Student: The target is Alba, a DNA/RNA-binding protein from Nitrososphaerota: MLNDETYEPQGHEQTEKSDESIVYIGNDPVMQSALEVLSILGNKKKITIKSKGNSIPNAVAVANIITEKMLNGNSKVEKINLDTDAAAGIGRMTSTIEIILLKI

The starting design is a 66-residue minibinder: GLRLIRYKKLSDNVVEVILITDKGNEIILIYDYKTKELIIKFGDRTIVQTFDYEEFEEMIKKVVNQ

Predicted structure:
């Protein structure tokens, strides 16, 4: 009588696919960045817009263009996170922002 | 980034702009300068929004000049 326990994985659920993506907003023109975000929302339900320092106003502008113009009535801001990045050492603290948008 | 694939006048007041990202995602914009209606096709969605002429031109100018 053989009583070996099998080590085989259960099912075919080895990967989970997120409907999320992350886009970093820097100094590119705001409309160009907004169109990039729009393109990603063609295939994703959620996008996280990240930015820091002097690029934060651009990230806010991109989010507003998406929710108030391009996808007005078809998107919303889920969450806004504000934080401080101190990884560059003492005296070099930088503000950071994450804006999470949902396609409705 | 974004790349312009096509800019085509469909009529005296209507233009079609097709853009593609580095990841191969396509955006189709159809703007009517007379009605100020912008048709946005992205993924499996088609949405209509109102854009002033200046807003649309600024958007396209930034993409074309990159």

Where do they meet?

Tutor: Mostly along the target's helices, at nonpolar M31, L35, L38 and M70 and polar S39, N43 and K69, extending to loop residues L71, N72 and N74. The binder uses five strands and a helix. All structures and binding outcomes here are computed, not measured.

Student: Would L2I give me a better binder?

Tutor: Yes, a better one is predicted, and it becomes the parent for further mutations. On the binder's first strand, either side chain rests against target Q32 and L35, so the contacts don't explain the gain.

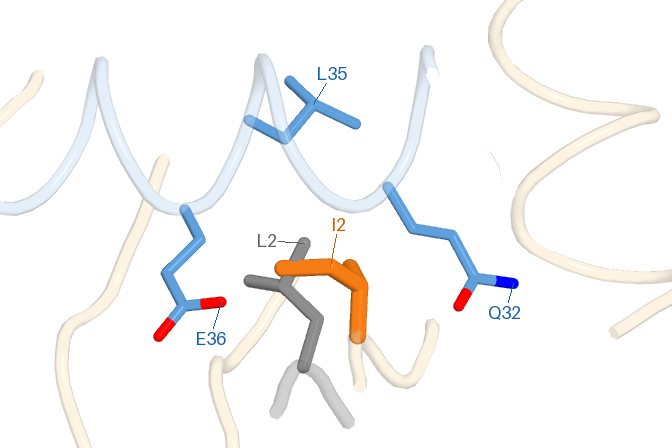
L2I beside target Q32, L35 and E36, with the old side chain gray, the new one orange and target residues blue. Throughout, dashed lines are the polar contacts of just the one model drawn; some don't hold up in repeat predictions, and the text doesn't count them.

Student: What is the net effect of F42I?

Tutor: A predicted gain in binding, so it is kept. Phenylalanine on strand four touches target L38, L41, G42 and L71. Isoleucine keeps L38 and G42, while binder I40, I47 and Q49 pick up target L38, L71 and N72, respectively. Losing the ring may let these neighbors settle closer.

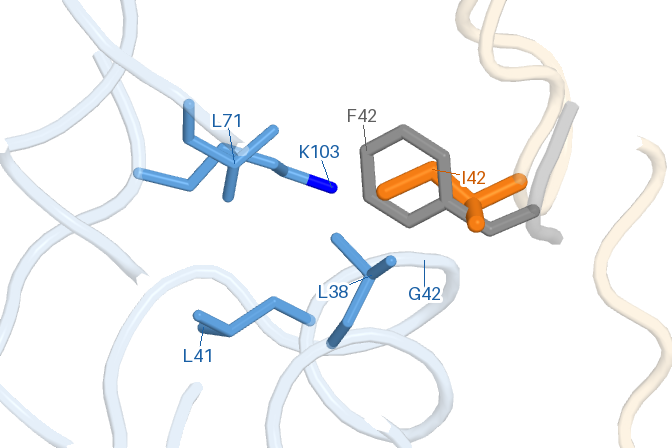
F42I with target L38, L41, G42, L71 and K103.

Student: After M59A, is binding more or less avid?

Tutor: Far less, the predictions suggest. M59 reaches from the binder's helix to target M31 and L35; with alanine, no reliable bound arrangement emerges. A methyl group is probably too short to cover that hydrophobic patch.

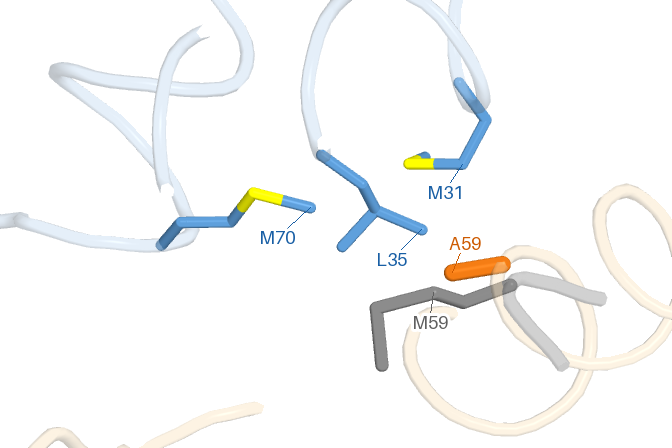
M59A with target M31, L35 and M70.

Student: Do T21N, I27L, R45M and K62E together improve or spoil binding?

Tutor: They improve predicted binding, making this mutant the parent. Binder residue 21 goes from grazing target S39 to meeting E36, and L27 keeps target L35, L38 and S39. M45 gives up a hydrogen bond to target I104's backbone but lies against N74 and K103, while residue 62 moves from target M31 to P29. No mutation can take sole credit.

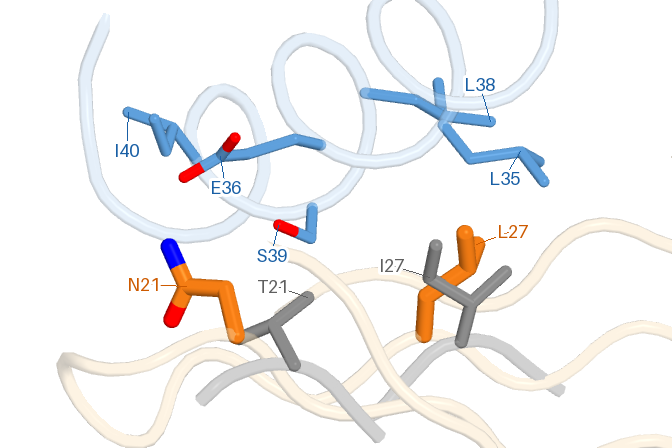
I27L and T21N with target L35, E36, L38, S39 and I40.

Student: Would it bind better or worse after L27E?

Tutor: Much worse, as modelled. Leucine on strand three covers target L35, L38 and S39; glutamate keeps only S39, adding a hydrogen bond, and the binder shifts. That bond probably cannot repay placing a charge beside two leucines.

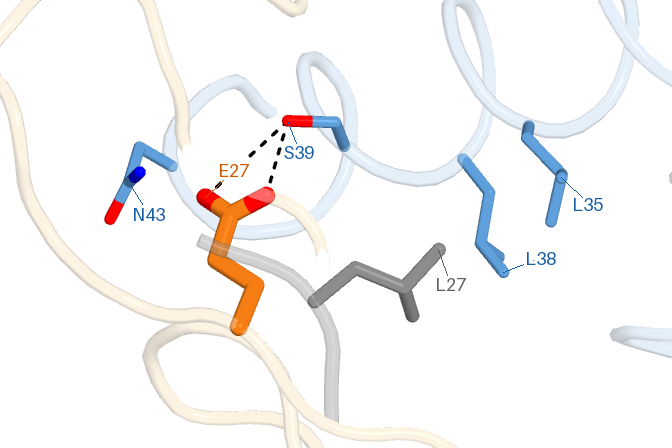
L27E with target L35, L38, S39 and N43.

Student: Would ordering E58F get me a better binder?

Tutor: No, an equivalent one is expected, so the parent stays. On the binder's helix, phenylalanine leans on target M31, which glutamate hardly reaches. However, binder M59 loses target M70 and binder V63 loses target L35, perhaps cancelling the benefit.

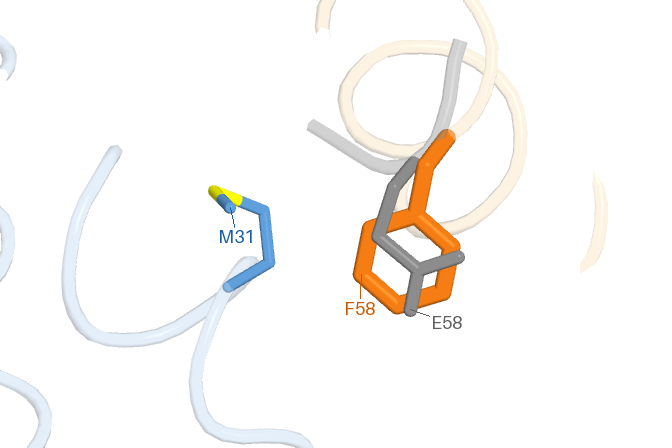
E58F with target M31.

Student: What is the net effect of I2L, N21S, L27I and I47V?

Tutor: Essentially none is predicted. Binder residue 2 loses target Q32 and residue 21 loses target E36, but 27 and 47 keep their partners, and I42 gains target L71. These conservative swaps seem tolerated as a group.

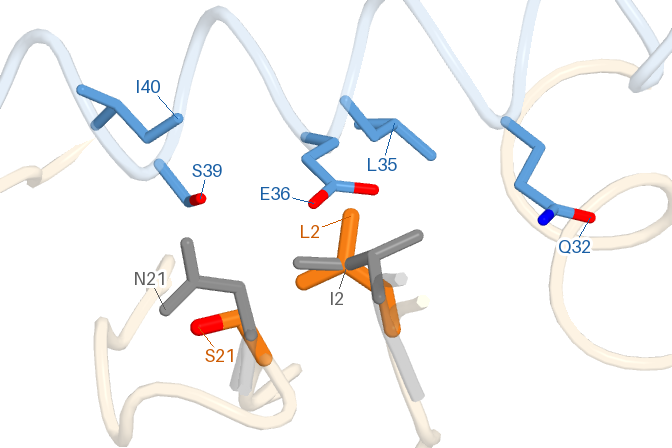
I2L and N21S with target Q32, L35, E36, S39 and I40.

Student: Does the Q49S mutant bind more or less avidly?

Tutor: Far less avidly, by prediction. Glutamine on strand five hydrogen-bonds to the target backbone at M70 and N72. Serine bonds to target K69's backbone instead, and binder E55 loses its salt bridge to that lysine. Glutamine's reach may hold the strand in position.

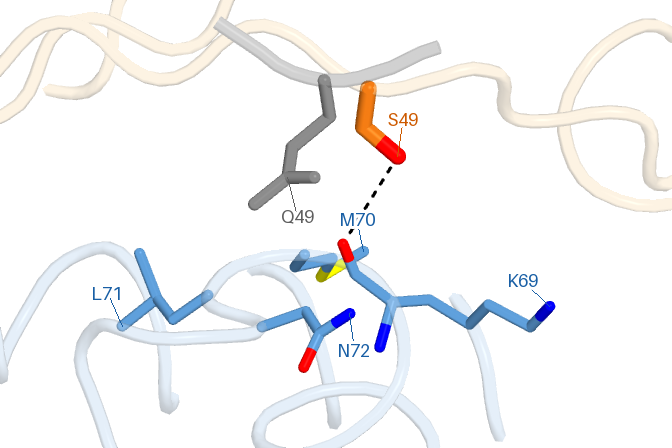
Q49S with target K69, M70, L71 and N72.

Student: Does combining I42L, I47H, F51E and E55N help or harm binding?

Tutor: It harms predicted binding severely, leaving no trustworthy complex. In the parent, I42 and I47 cover target leucines, while F51 lies against target K69 and E55 pairs with its charge. Losing both nonpolar surface and that pairing could be responsible, but the effects can't be separated.

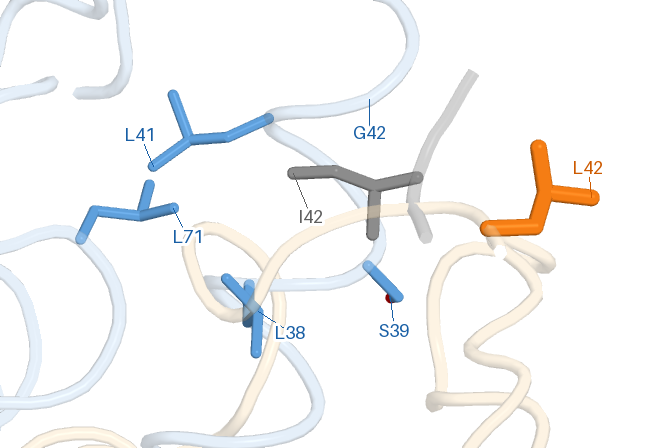
I42L, overlaid on the parent's pose, with target L38, S39, L41, G42 and L71.

Student: Is binding better or worse with I47L?

Tutor: Worse, in the model. Isoleucine on strand five touches target L71 and N74; leucine retains only L71, and binder Q49 loses its bond to target N72. Branching near the backbone, which valine shares, may fit this spot better.

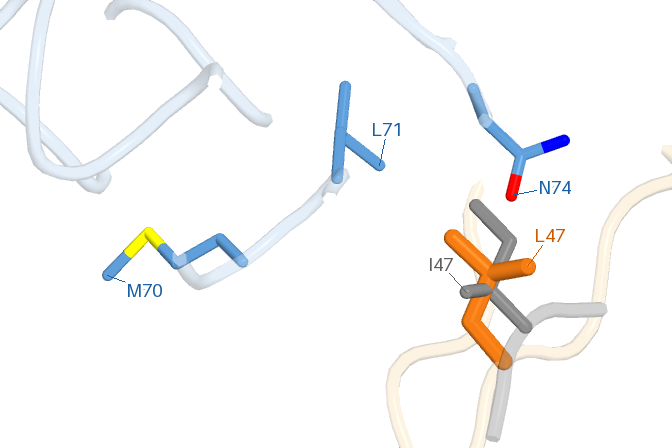
I47L with target M70, L71 and N74.

Student: Would M45R give me a better binder than the parent?

Tutor: No, the prediction is about equal, so methionine stays. Arginine keeps target K103 and trades the N74 contact for a hydrogen bond to I104's backbone. This reversal suggests R45M contributes little to the earlier joint gain.

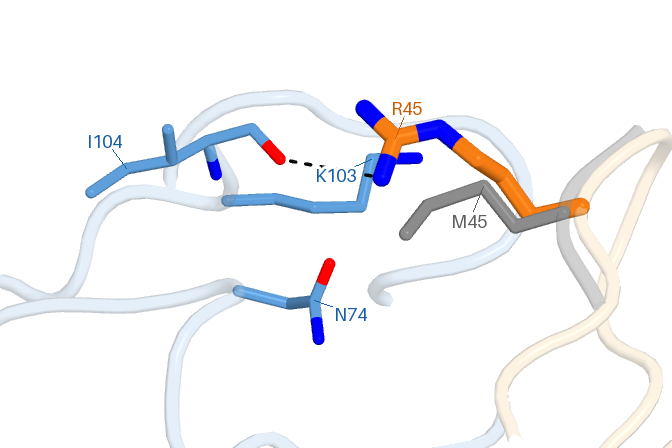
M45R with target N74, K103 and I104.

Student: What do L19V, N25S, I42L and E62D do overall?

Tutor: They bring a net loss in computed binding. Binder S25 still bonds to target N43 but leaves target S39 and I40, and D62 loses target P29. Although L42 adds target L71, the binder shifts and its E55 salt bridge breaks. Shortening three side chains together may loosen the fit.

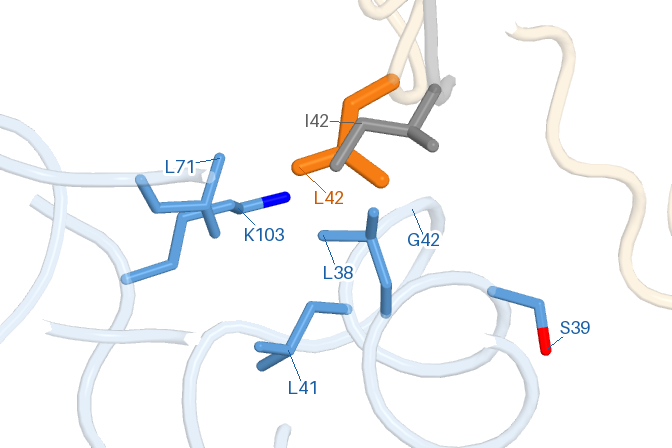
I42L with target L38, S39, L41, G42, L71 and K103.

Student: After I47K, does the binder hold on more or less avidly?

Tutor: Much less is the expectation. Isoleucine sits against target L71 and N74, whereas the lysine mutant has no convincing placement. A flexible, charged side chain presumably makes a poor partner for that leucine.

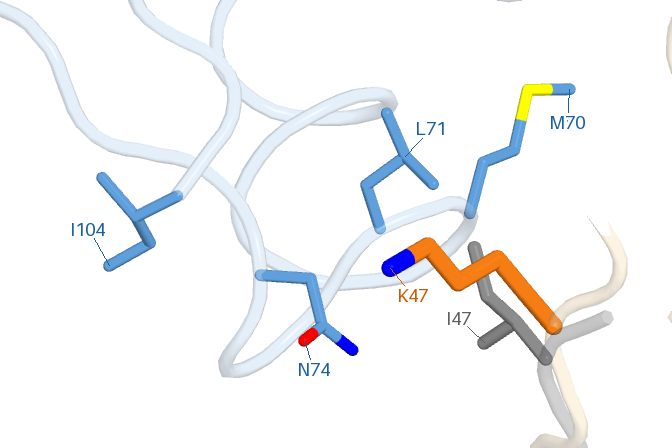
I47K with target M70, L71, N74 and I104.

Student: Do I2W, N21T, L29F and E58N improve or spoil binding?

Tutor: They are predicted to spoil it badly. Binder I2 touches target Q32, L35 and E36, but tryptophan finds no lasting partner. T21 loses target E36, and binder N25 loses its bond to target N43. F29's added contact with target L35 and L38 apparently cannot compensate. The bulkier rings may disturb the sheet's fit.

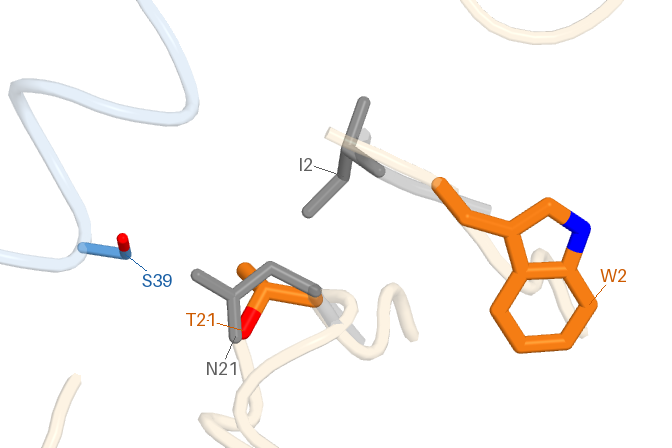
I2W and N21T with target S39, the parent overlaid on the mutant's pose.

Student: Would binding be better or worse after G1N, Q49W, T50Y and M59F?

Tutor: Far worse, according to the predictions. Binder W49 rests on target K69, without glutamine's two hydrogen bonds, and F59 exchanges target M70 for Q32. The binder moves, with its L19 leaving target L35. The lost bonds echo Q49S, though other mutations may contribute.

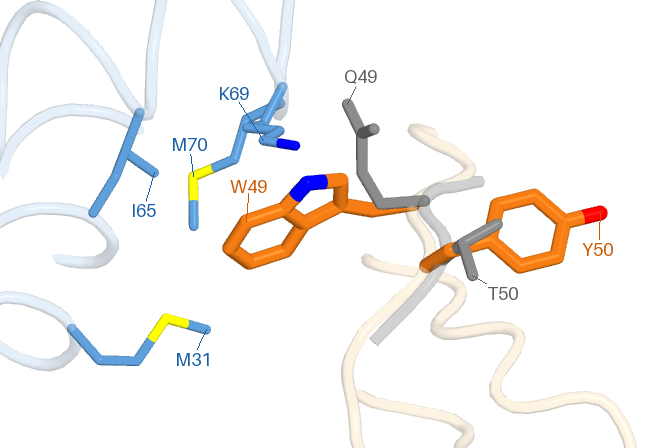
Q49W and T50Y with target M31, I65, K69 and M70, the parent overlaid on the mutant's pose.

Student: Would N25L, L27M, F51Y and M59W make a better binder?

Tutor: No, a much worse one is predicted. Binder L25 cannot make asparagine's hydrogen bond to target N43, though Y51 gains one to target K69's backbone. M27 and W59 keep their partners, yet binder I40 loses target M70 and binder V63 loses target L35. Crowding by tryptophan is one possibility.

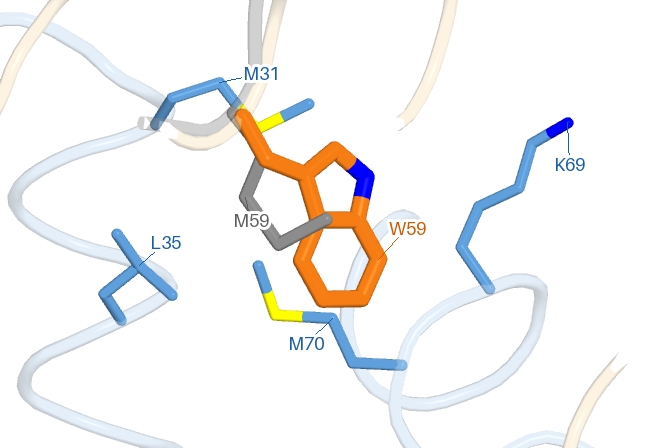
M59W with target M31, L35, K69 and M70.

Student: What is the net effect of L4I, L19F, L27I and Y53H?

Tutor: No appreciable change in modelled binding, so the parent stays. Binder residues 4 and 53 have no stable target contact either way, F19 still meets target L35, and I27 still covers target L35, L38 and S39. Preserving nonpolar coverage probably suffices.

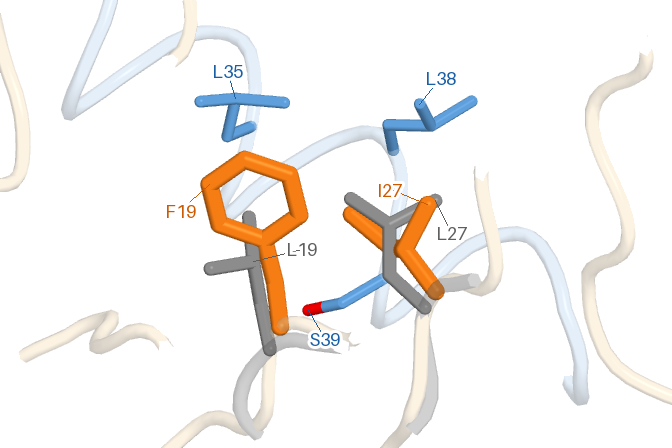
L27I and L19F with target L35, L38 and S39.

Student: With I40E, Q49I, F51Q and E58R, is binding more or less avid?

Tutor: Far less, by prediction, with no dependable docking. The parent's I40 covers target L38 and M70, where glutamate would probably bury a charge. Isoleucine cannot supply binder Q49's hydrogen bonds, and the ring against target K69 disappears. Any of these could matter.

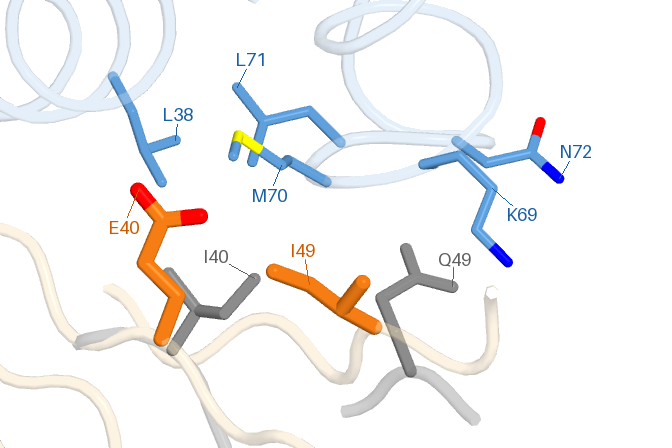
Q49I and I40E, overlaid on the parent's pose, with target L38, K69, M70, L71 and N72.

Student: Which design is best overall?

Tutor: The one carrying L2I, T21N, I27L, F42I, R45M and K62E, predicted to bind far better than the start, with a confidently modelled interface: GIRLIRYKKLSDNVVEVILINDKGNELILIYDYKTKELIIKIGDMTIVQTFDYEEFEEMIKEVVNQ

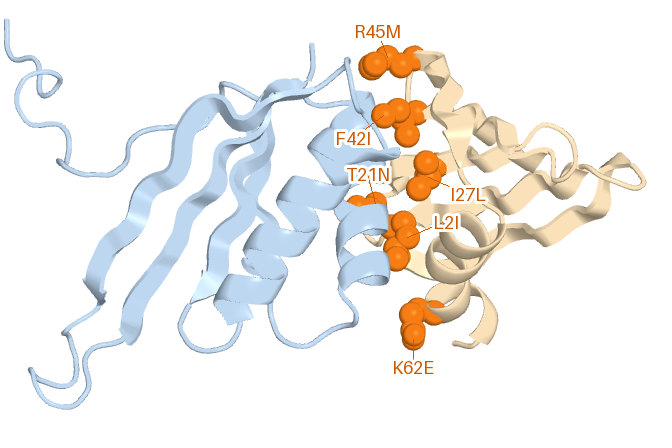
The final complex, with the target pale blue, the binder pale orange and side chains that differ from the start as orange spheres.

Student: What does this target want from a binder?

Tutor: The predictions favor medium-sized nonpolar side chains over target M31, L35, L38 and M70, supplied by binder I2, L19, L27, I40, I42 and M59. Isoleucine is preferred to leucine at binder positions 2 and 47, and to phenylalanine at 42. Around that core, they favor binder Q49 bonding to the target backbone. Binder N25 at target N43, and binder F51 and E55 at target K69, also look useful, though that evidence comes from combined mutations. Binder positions 45 and 58 allow some variety.

They disfavor charge at binder 27 or 47, as in L27E and I47K, and shortening 49 or 59. Large aromatics at 2, 49 or 59 also look risky, although none appears alone.